The starting design is a 77-residue minibinder against anthranilate synthase component 2.

Target sequence: MLLLIDNYDSFTYNLVHYLGELGAELDVRRNDSLTVEEAMALRPEGIVLSPGPCDPDKAGICLPLIDAAAKAAVPLMGVCLGHQAIGQPFGGTVVRAPVPMHGKVDRMFHQGRGVLKDLPSPFRATRYHSLIVERATLPACLEVTGETEDGLIMALSHRELPIHGVQFHPESIESEHGHKILENFLNTTRRLETAA

Starting design: GREFLDYFLDIFREFMEKYFRDMPGFDEMLNDFEEAFENGDFERVEELIDKYGEGDEDLYDIFLYYFFRFEYIYRHR

The structures and binding outcomes here are all computed, with no affinity measurements behind them.

The binder meets a largely loop-built surface with helices 1 and 4. Helix 1 lies along target Y8, D9, S10 and Y13, and its E14 forms a salt bridge with target R30. Helix 4 sets Y65 against target G52 and P53, pairs R69 with target D9, and brings F68 and Y72 to target Y128. Each variant is compared with the working design, the best so far.

## Variant 1

Q: What does H76L do at the end of helix 4?

A: Predicted binding is about unchanged. Leucine keeps histidine's contact with target I173 and trades target E174 for F11, apparently an even exchange. The starting design stays.

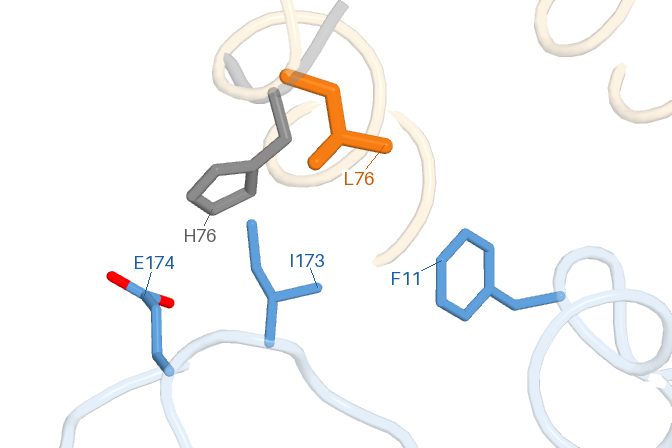
H76L near target F11, I173 and E174, with the old side chain gray, the new one orange and target residues blue. Dashes in these pictures mark polar contacts in a single prediction; only those that persist from model to model count as bonds in the text.

## Variant 2

Q: How does F68G fare?

A: It comes out level in the prediction and is not kept. Glycine gives up the ring's packing against target H102 and Y128, but binder L64 now reaches H102, which may compensate.

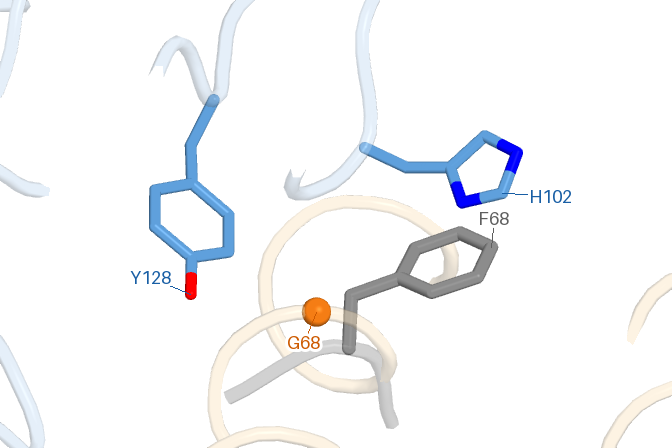
F68G beside target H102 and Y128.

## Variant 3

Q: What follows from E3I+F4W+Y7N+R69Y?

A: The prediction hardly moves, so none is retained. The mutated helix 1 positions lose their hold around target Y13. Tyrosine at 69 replaces the salt bridge to target D9 with packing against S10 and F11, suggesting that the bridge is replaceable.

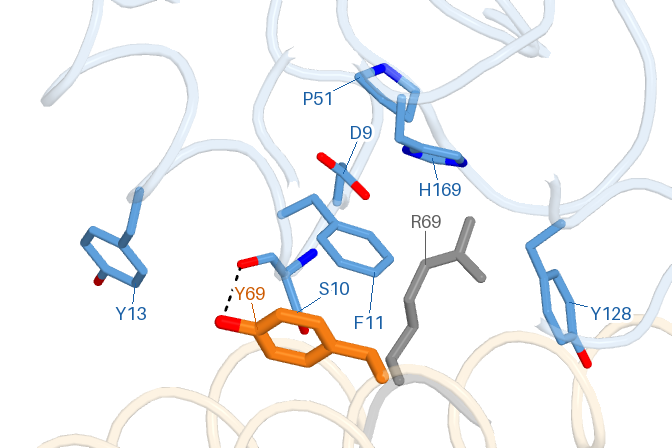
R69Y among target D9, S10, F11 and Y128.

## Variant 4

Q: What about I11V, in helix 1?

A: It is predicted to bind better and becomes the working design. Valine keeps isoleucine's contact with target Y8 and shifts from D9 to S10, while binder I62 gains target P53. The shorter side chain may let the helices settle more closely.

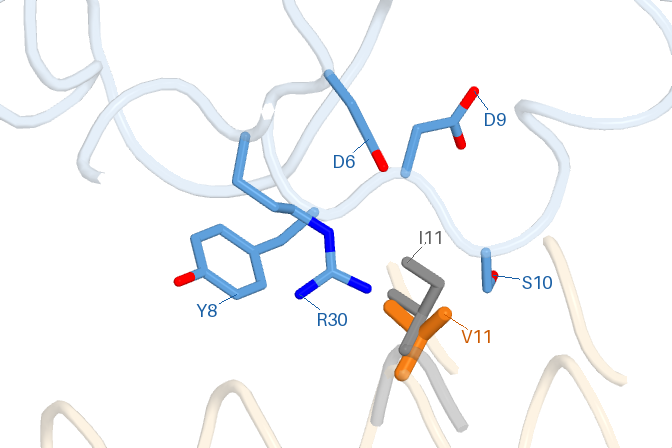
I11V against target Y8, D9 and S10.

## Variant 5

Q: How does the complex respond to F8I?

A: The mutation is predicted to destabilize it and is dropped. Phenylalanine rested against target S10, which isoleucine only grazes. Binder V11 also loses S10 and binder Y72 loses target F11, so the cost may lie in a wider shift.

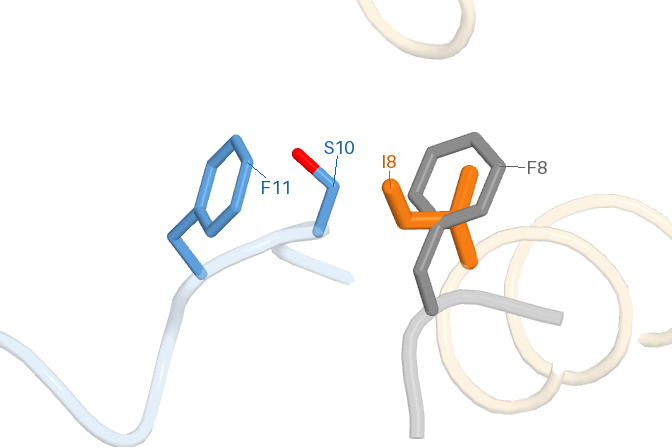
F8I next to target S10 and F11.

## Variant 6

Q: Where does F8A+E14M+Y65I land?

A: It comes out behind in the prediction and is set aside. Alanine scarcely reaches target S10, and methionine forfeits the salt bridge to target R30. Isoleucine loses tyrosine's hydrogen bonds to target D9 and the G52 backbone, along with most of its packing. No single loss can be blamed.

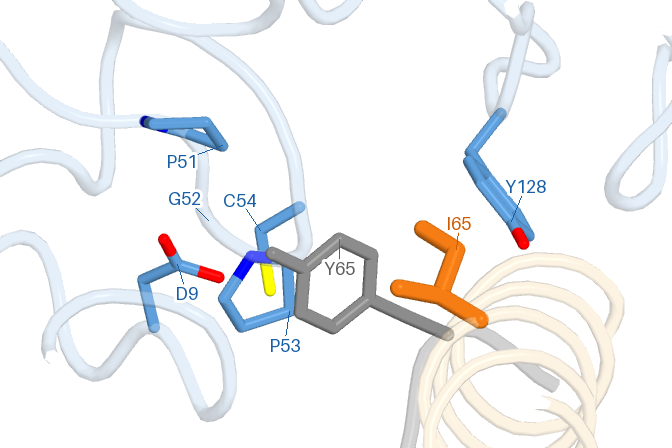
Y65I facing target D9, G52, P53 and C54.

## Variant 7

Q: What happens with V11E+F15H+Y19F+F68Y?

A: It is predicted to bind far worse and is discarded. The binder cannot be placed reliably, so new contacts are unknown. Binder V11 and F15 both lay against target Y8, and polar replacements, including an acid near target D9, may suit that patch poorly.

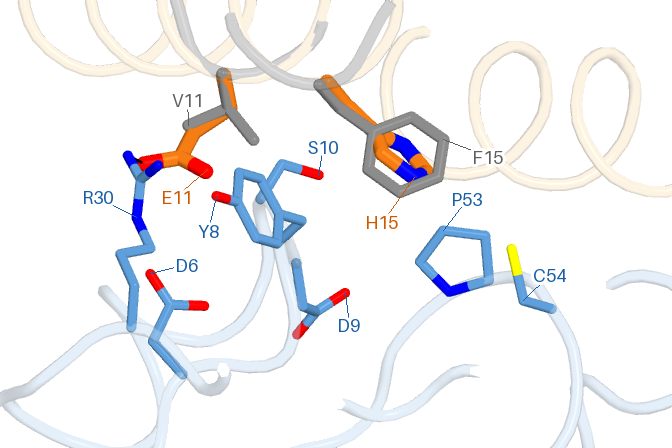
V11E and F15H around target Y8, D9 and P53.

## Variant 8

Q: What is the effect of Y7F+E14A+L64A?

A: Predicted binding holds steady, and the working design stands. Phenylalanine keeps target S10 and adds Y13, while the alanines give up the salt bridge to target R30 and the packing with target H102. Those contacts may be minor, or offset by the gain.

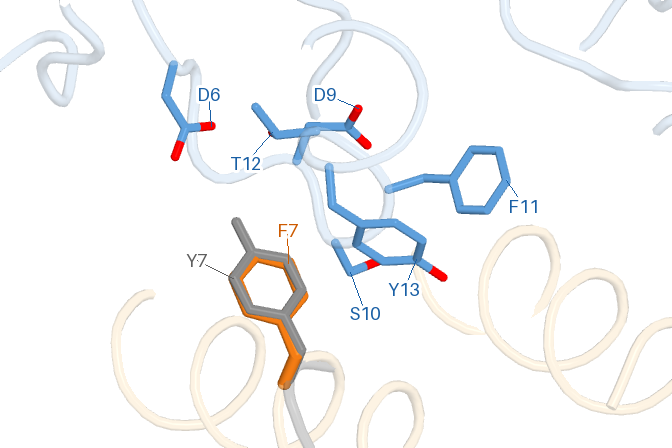
Y7F alongside target S10 and Y13.

## Variant 9

Q: How does F4Q+Y7F+Y65D compare?

A: It falls far behind in the prediction and is not kept. Glutamine lets go of target Y13, though binder F7 reaches it. Aspartate loses tyrosine's hydrogen bonds and its cover over target G52, P53 and Y128. A short acid near target D9 is a plausible cause, though not isolated.

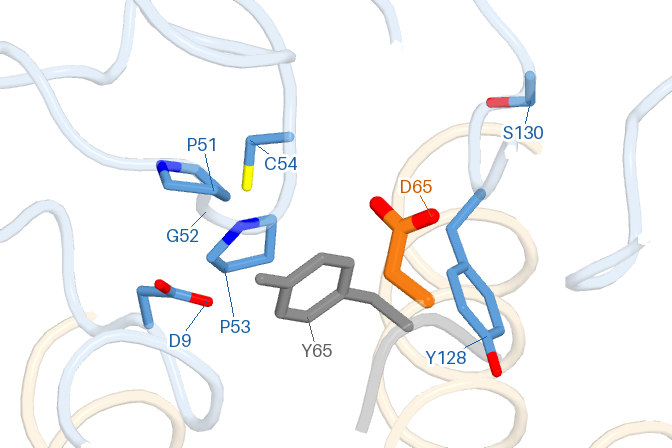
Y65D near target D9, G52, P53 and Y128.

## Variant 10

Q: What comes of F63L+Y65F+F68Y+R69Q?

A: The prediction is a draw, so nothing carries forward. Position 63 stays off the interface, and binder Y68 shifts toward target H102. Phenylalanine at 65 loses the hydrogen bonds but still covers target G52 and P53. Glutamine replaces arginine's salt bridges with hydrogen bonds to target D9 and S10.

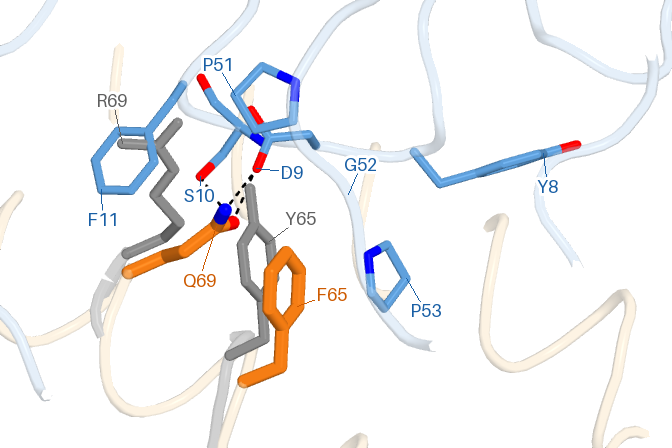
R69Q and Y65F by target D9, S10, G52 and P53.

## Variant 11

Q: What does F8N+F68N+Y72E do?

A: It is predicted to destabilize the complex and is dropped. Binder N8 and E72 make new hydrogen bonds, and N68 still touches target Y128. However, glutamate loses tyrosine's hold on target I173 and sits near target E174, where repulsion may outweigh the gains.

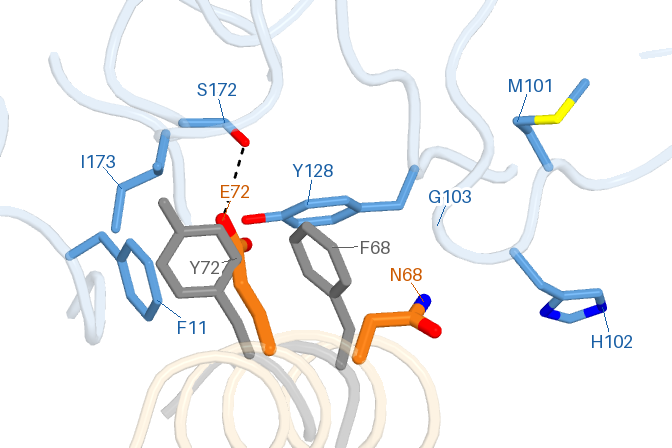
Y72E and F68N amid target F11, H102, Y128 and I173.

## Variant 12

Q: What about Y65F alone?

A: It makes no appreciable difference to predicted binding and is not adopted. The hydrogen bonds to target D9 and G52 vanish, but the ring lies against D9, G52 and P53. The ring therefore seems to matter more than its hydroxyl.

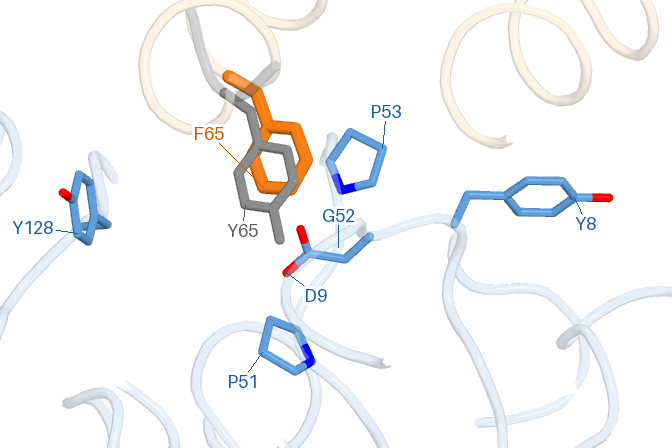
Y65F over target D9, G52 and P53.

## Variant 13

Q: How does F8A+Y65F+R69E perform?

A: It comes out ahead in the prediction, and all three mutations enter the working design. Alanine largely withdraws from target S10, and binder F65 keeps its ring over target G52 and P53. Glutamate exchanges arginine's salt bridges for hydrogen bonds to the side chain and backbone of target S10. These may outweigh the like charge of nearby target D9, but the credit belongs to the combination.

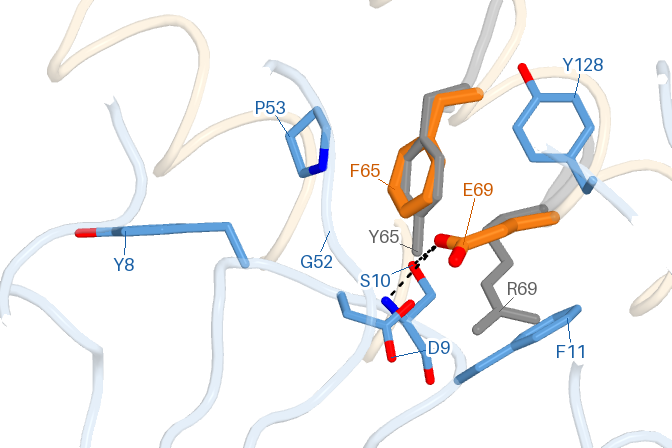
Y65F and R69E with target D9, S10, F11 and P53.

## Variant 14

Q: What changes with F4Y+V11I+D61M?

A: Predicted binding is much the same, and the mutations are left out. Tyrosine loses most of phenylalanine's contact around target Y13, and isoleucine keeps target Y8 but not D9. Methionine replaces the salt bridge to target R96 with packing against R96, S130 and L131, possibly balancing the losses.

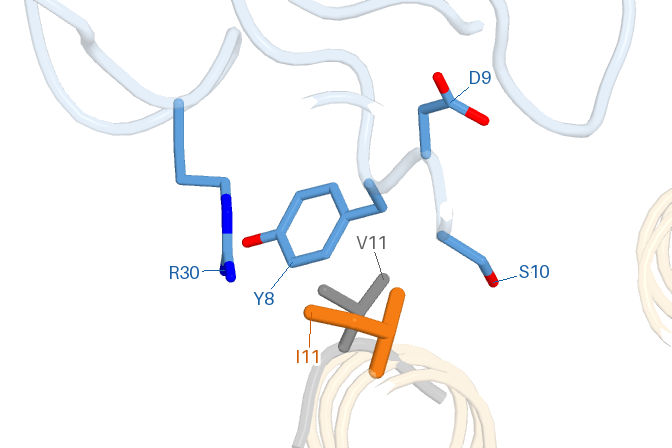
V11I beside target Y8 and D9.

## Variant 15

Q: Where does F4L+K18H+E69L end up?

A: It is predicted to bind much worse and is discarded. Binder L4 retains only target Y13, and histidine reduces the salt bridge with target D32 to a hydrogen bond and packing. Leucine at 69 still touches target S10 and F11 but cannot make glutamate's hydrogen bonds. That may contribute, though tyrosine was tolerated here in an earlier background.

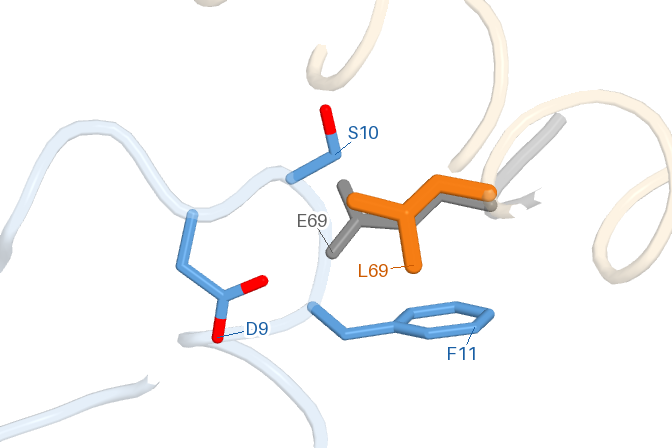
E69L near target D9, S10 and F11.

## Variant 16

Q: What results from F15Y+I62V+F68Y+Y72F?

A: The set is predicted to stabilize the complex and becomes the working design. Binder Y15 keeps target Y8 and P53, and V62 keeps P53 and C54. The ring at 68 moves from target G103 and T126 toward M101, H102 and H129, retaining Y128. Phenylalanine at 72 sheds tyrosine's hydrogen bonds and rests against target F11 and E174. The rings may fit better together, but no mutation is isolated.

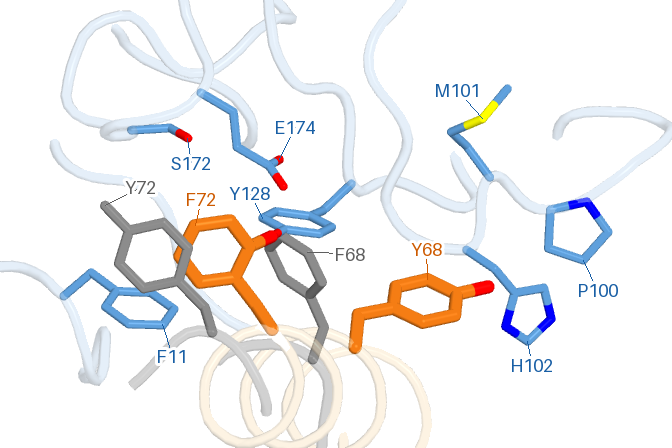
Y72F and F68Y among target F11, M101, H102, Y128 and E174.

## Variant 17

Q: How does E14D+Y60M+F67L+F72Q fare?

A: It is on a par in the prediction and is not taken up. Aspartate preserves the salt bridge to target R30, and position 60 had little contact to lose. Leucine releases target H102, while glutamine keeps target F11 but leaves E174. A neutral polar residue seems acceptable at 72.

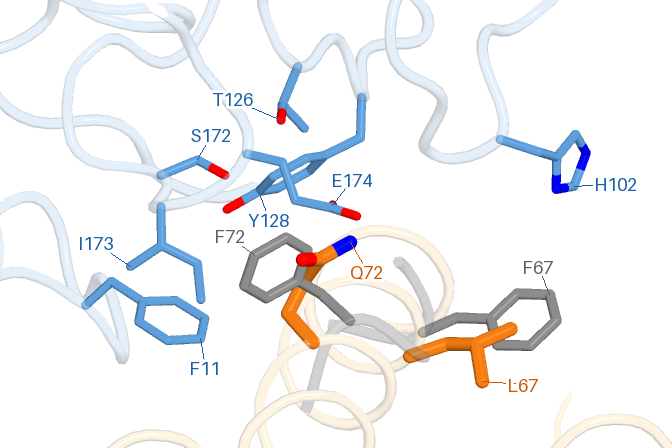
F72Q and F67L near target F11, H102 and E174.

## Variant 18

Q: What does F65L+Y68F+F72L bring?

A: It comes out behind in the prediction, so the working design stays. Binder L65 keeps target G52 and P53 but loses D9 and P51, and the ring at 68 returns to target G103 and T126. Binder L72 keeps its partners, so the changes at 65 and 68 are likelier causes.

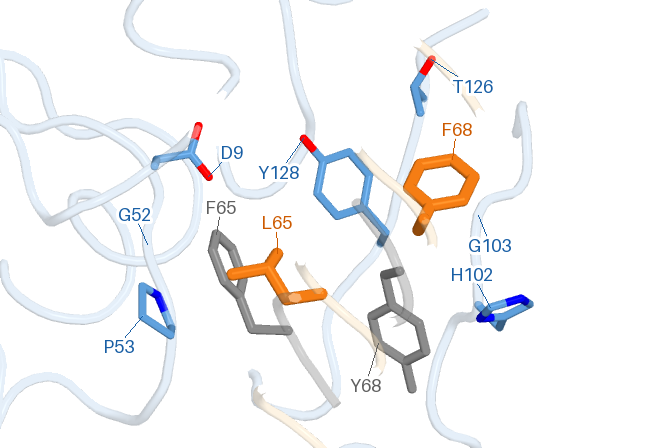
F65L and Y68F by target G52, P53, H102 and Y128.

## The final design

The best design overall is variant 16, carrying F8A+I11V+F15Y+I62V+Y65F+F68Y+R69E+Y72F. It is predicted to bind far better than the start, with a confidently modelled interface.

Final design: GREFLDYALDVFREYMEKYFRDMPGFDEMLNDFEEAFENGDFERVEELIDKYGEGDEDLYDVFLFYFYEFEFIYRHR

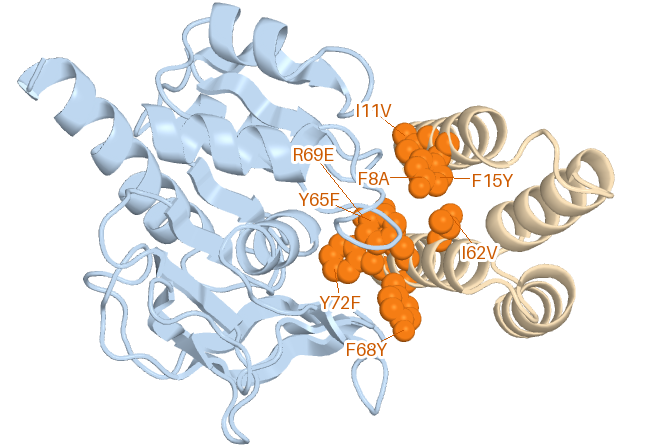
The final complex, with the target pale blue, the binder pale orange and side chains that differ from the start as orange spheres.

## What this target wants

The predictions favor an aromatic ring at binder position 65, over target G52 and P53. Tyrosine and phenylalanine both serve, whereas every variant with isoleucine, leucine or aspartate there falls behind, always alongside other mutations. Against target Y8, they favor valine at 11, the only mutation to come out ahead alone, and phenylalanine or tyrosine at 15.

At binder 69, the favored combination uses glutamate to hydrogen-bond with target S10, although other residues are tolerated. Tyrosine at 68, by target H102 and Y128, and phenylalanine at 72, on target F11, complete the best predicted arrangement, though neither ring appears indispensable. The salt bridges to target R30 and R96 seem negotiable.

The predictions argue against isoleucine at binder 8 and, less certainly, against leucine at 69 and acids at 11, 65 or 72, near target D9 or E174.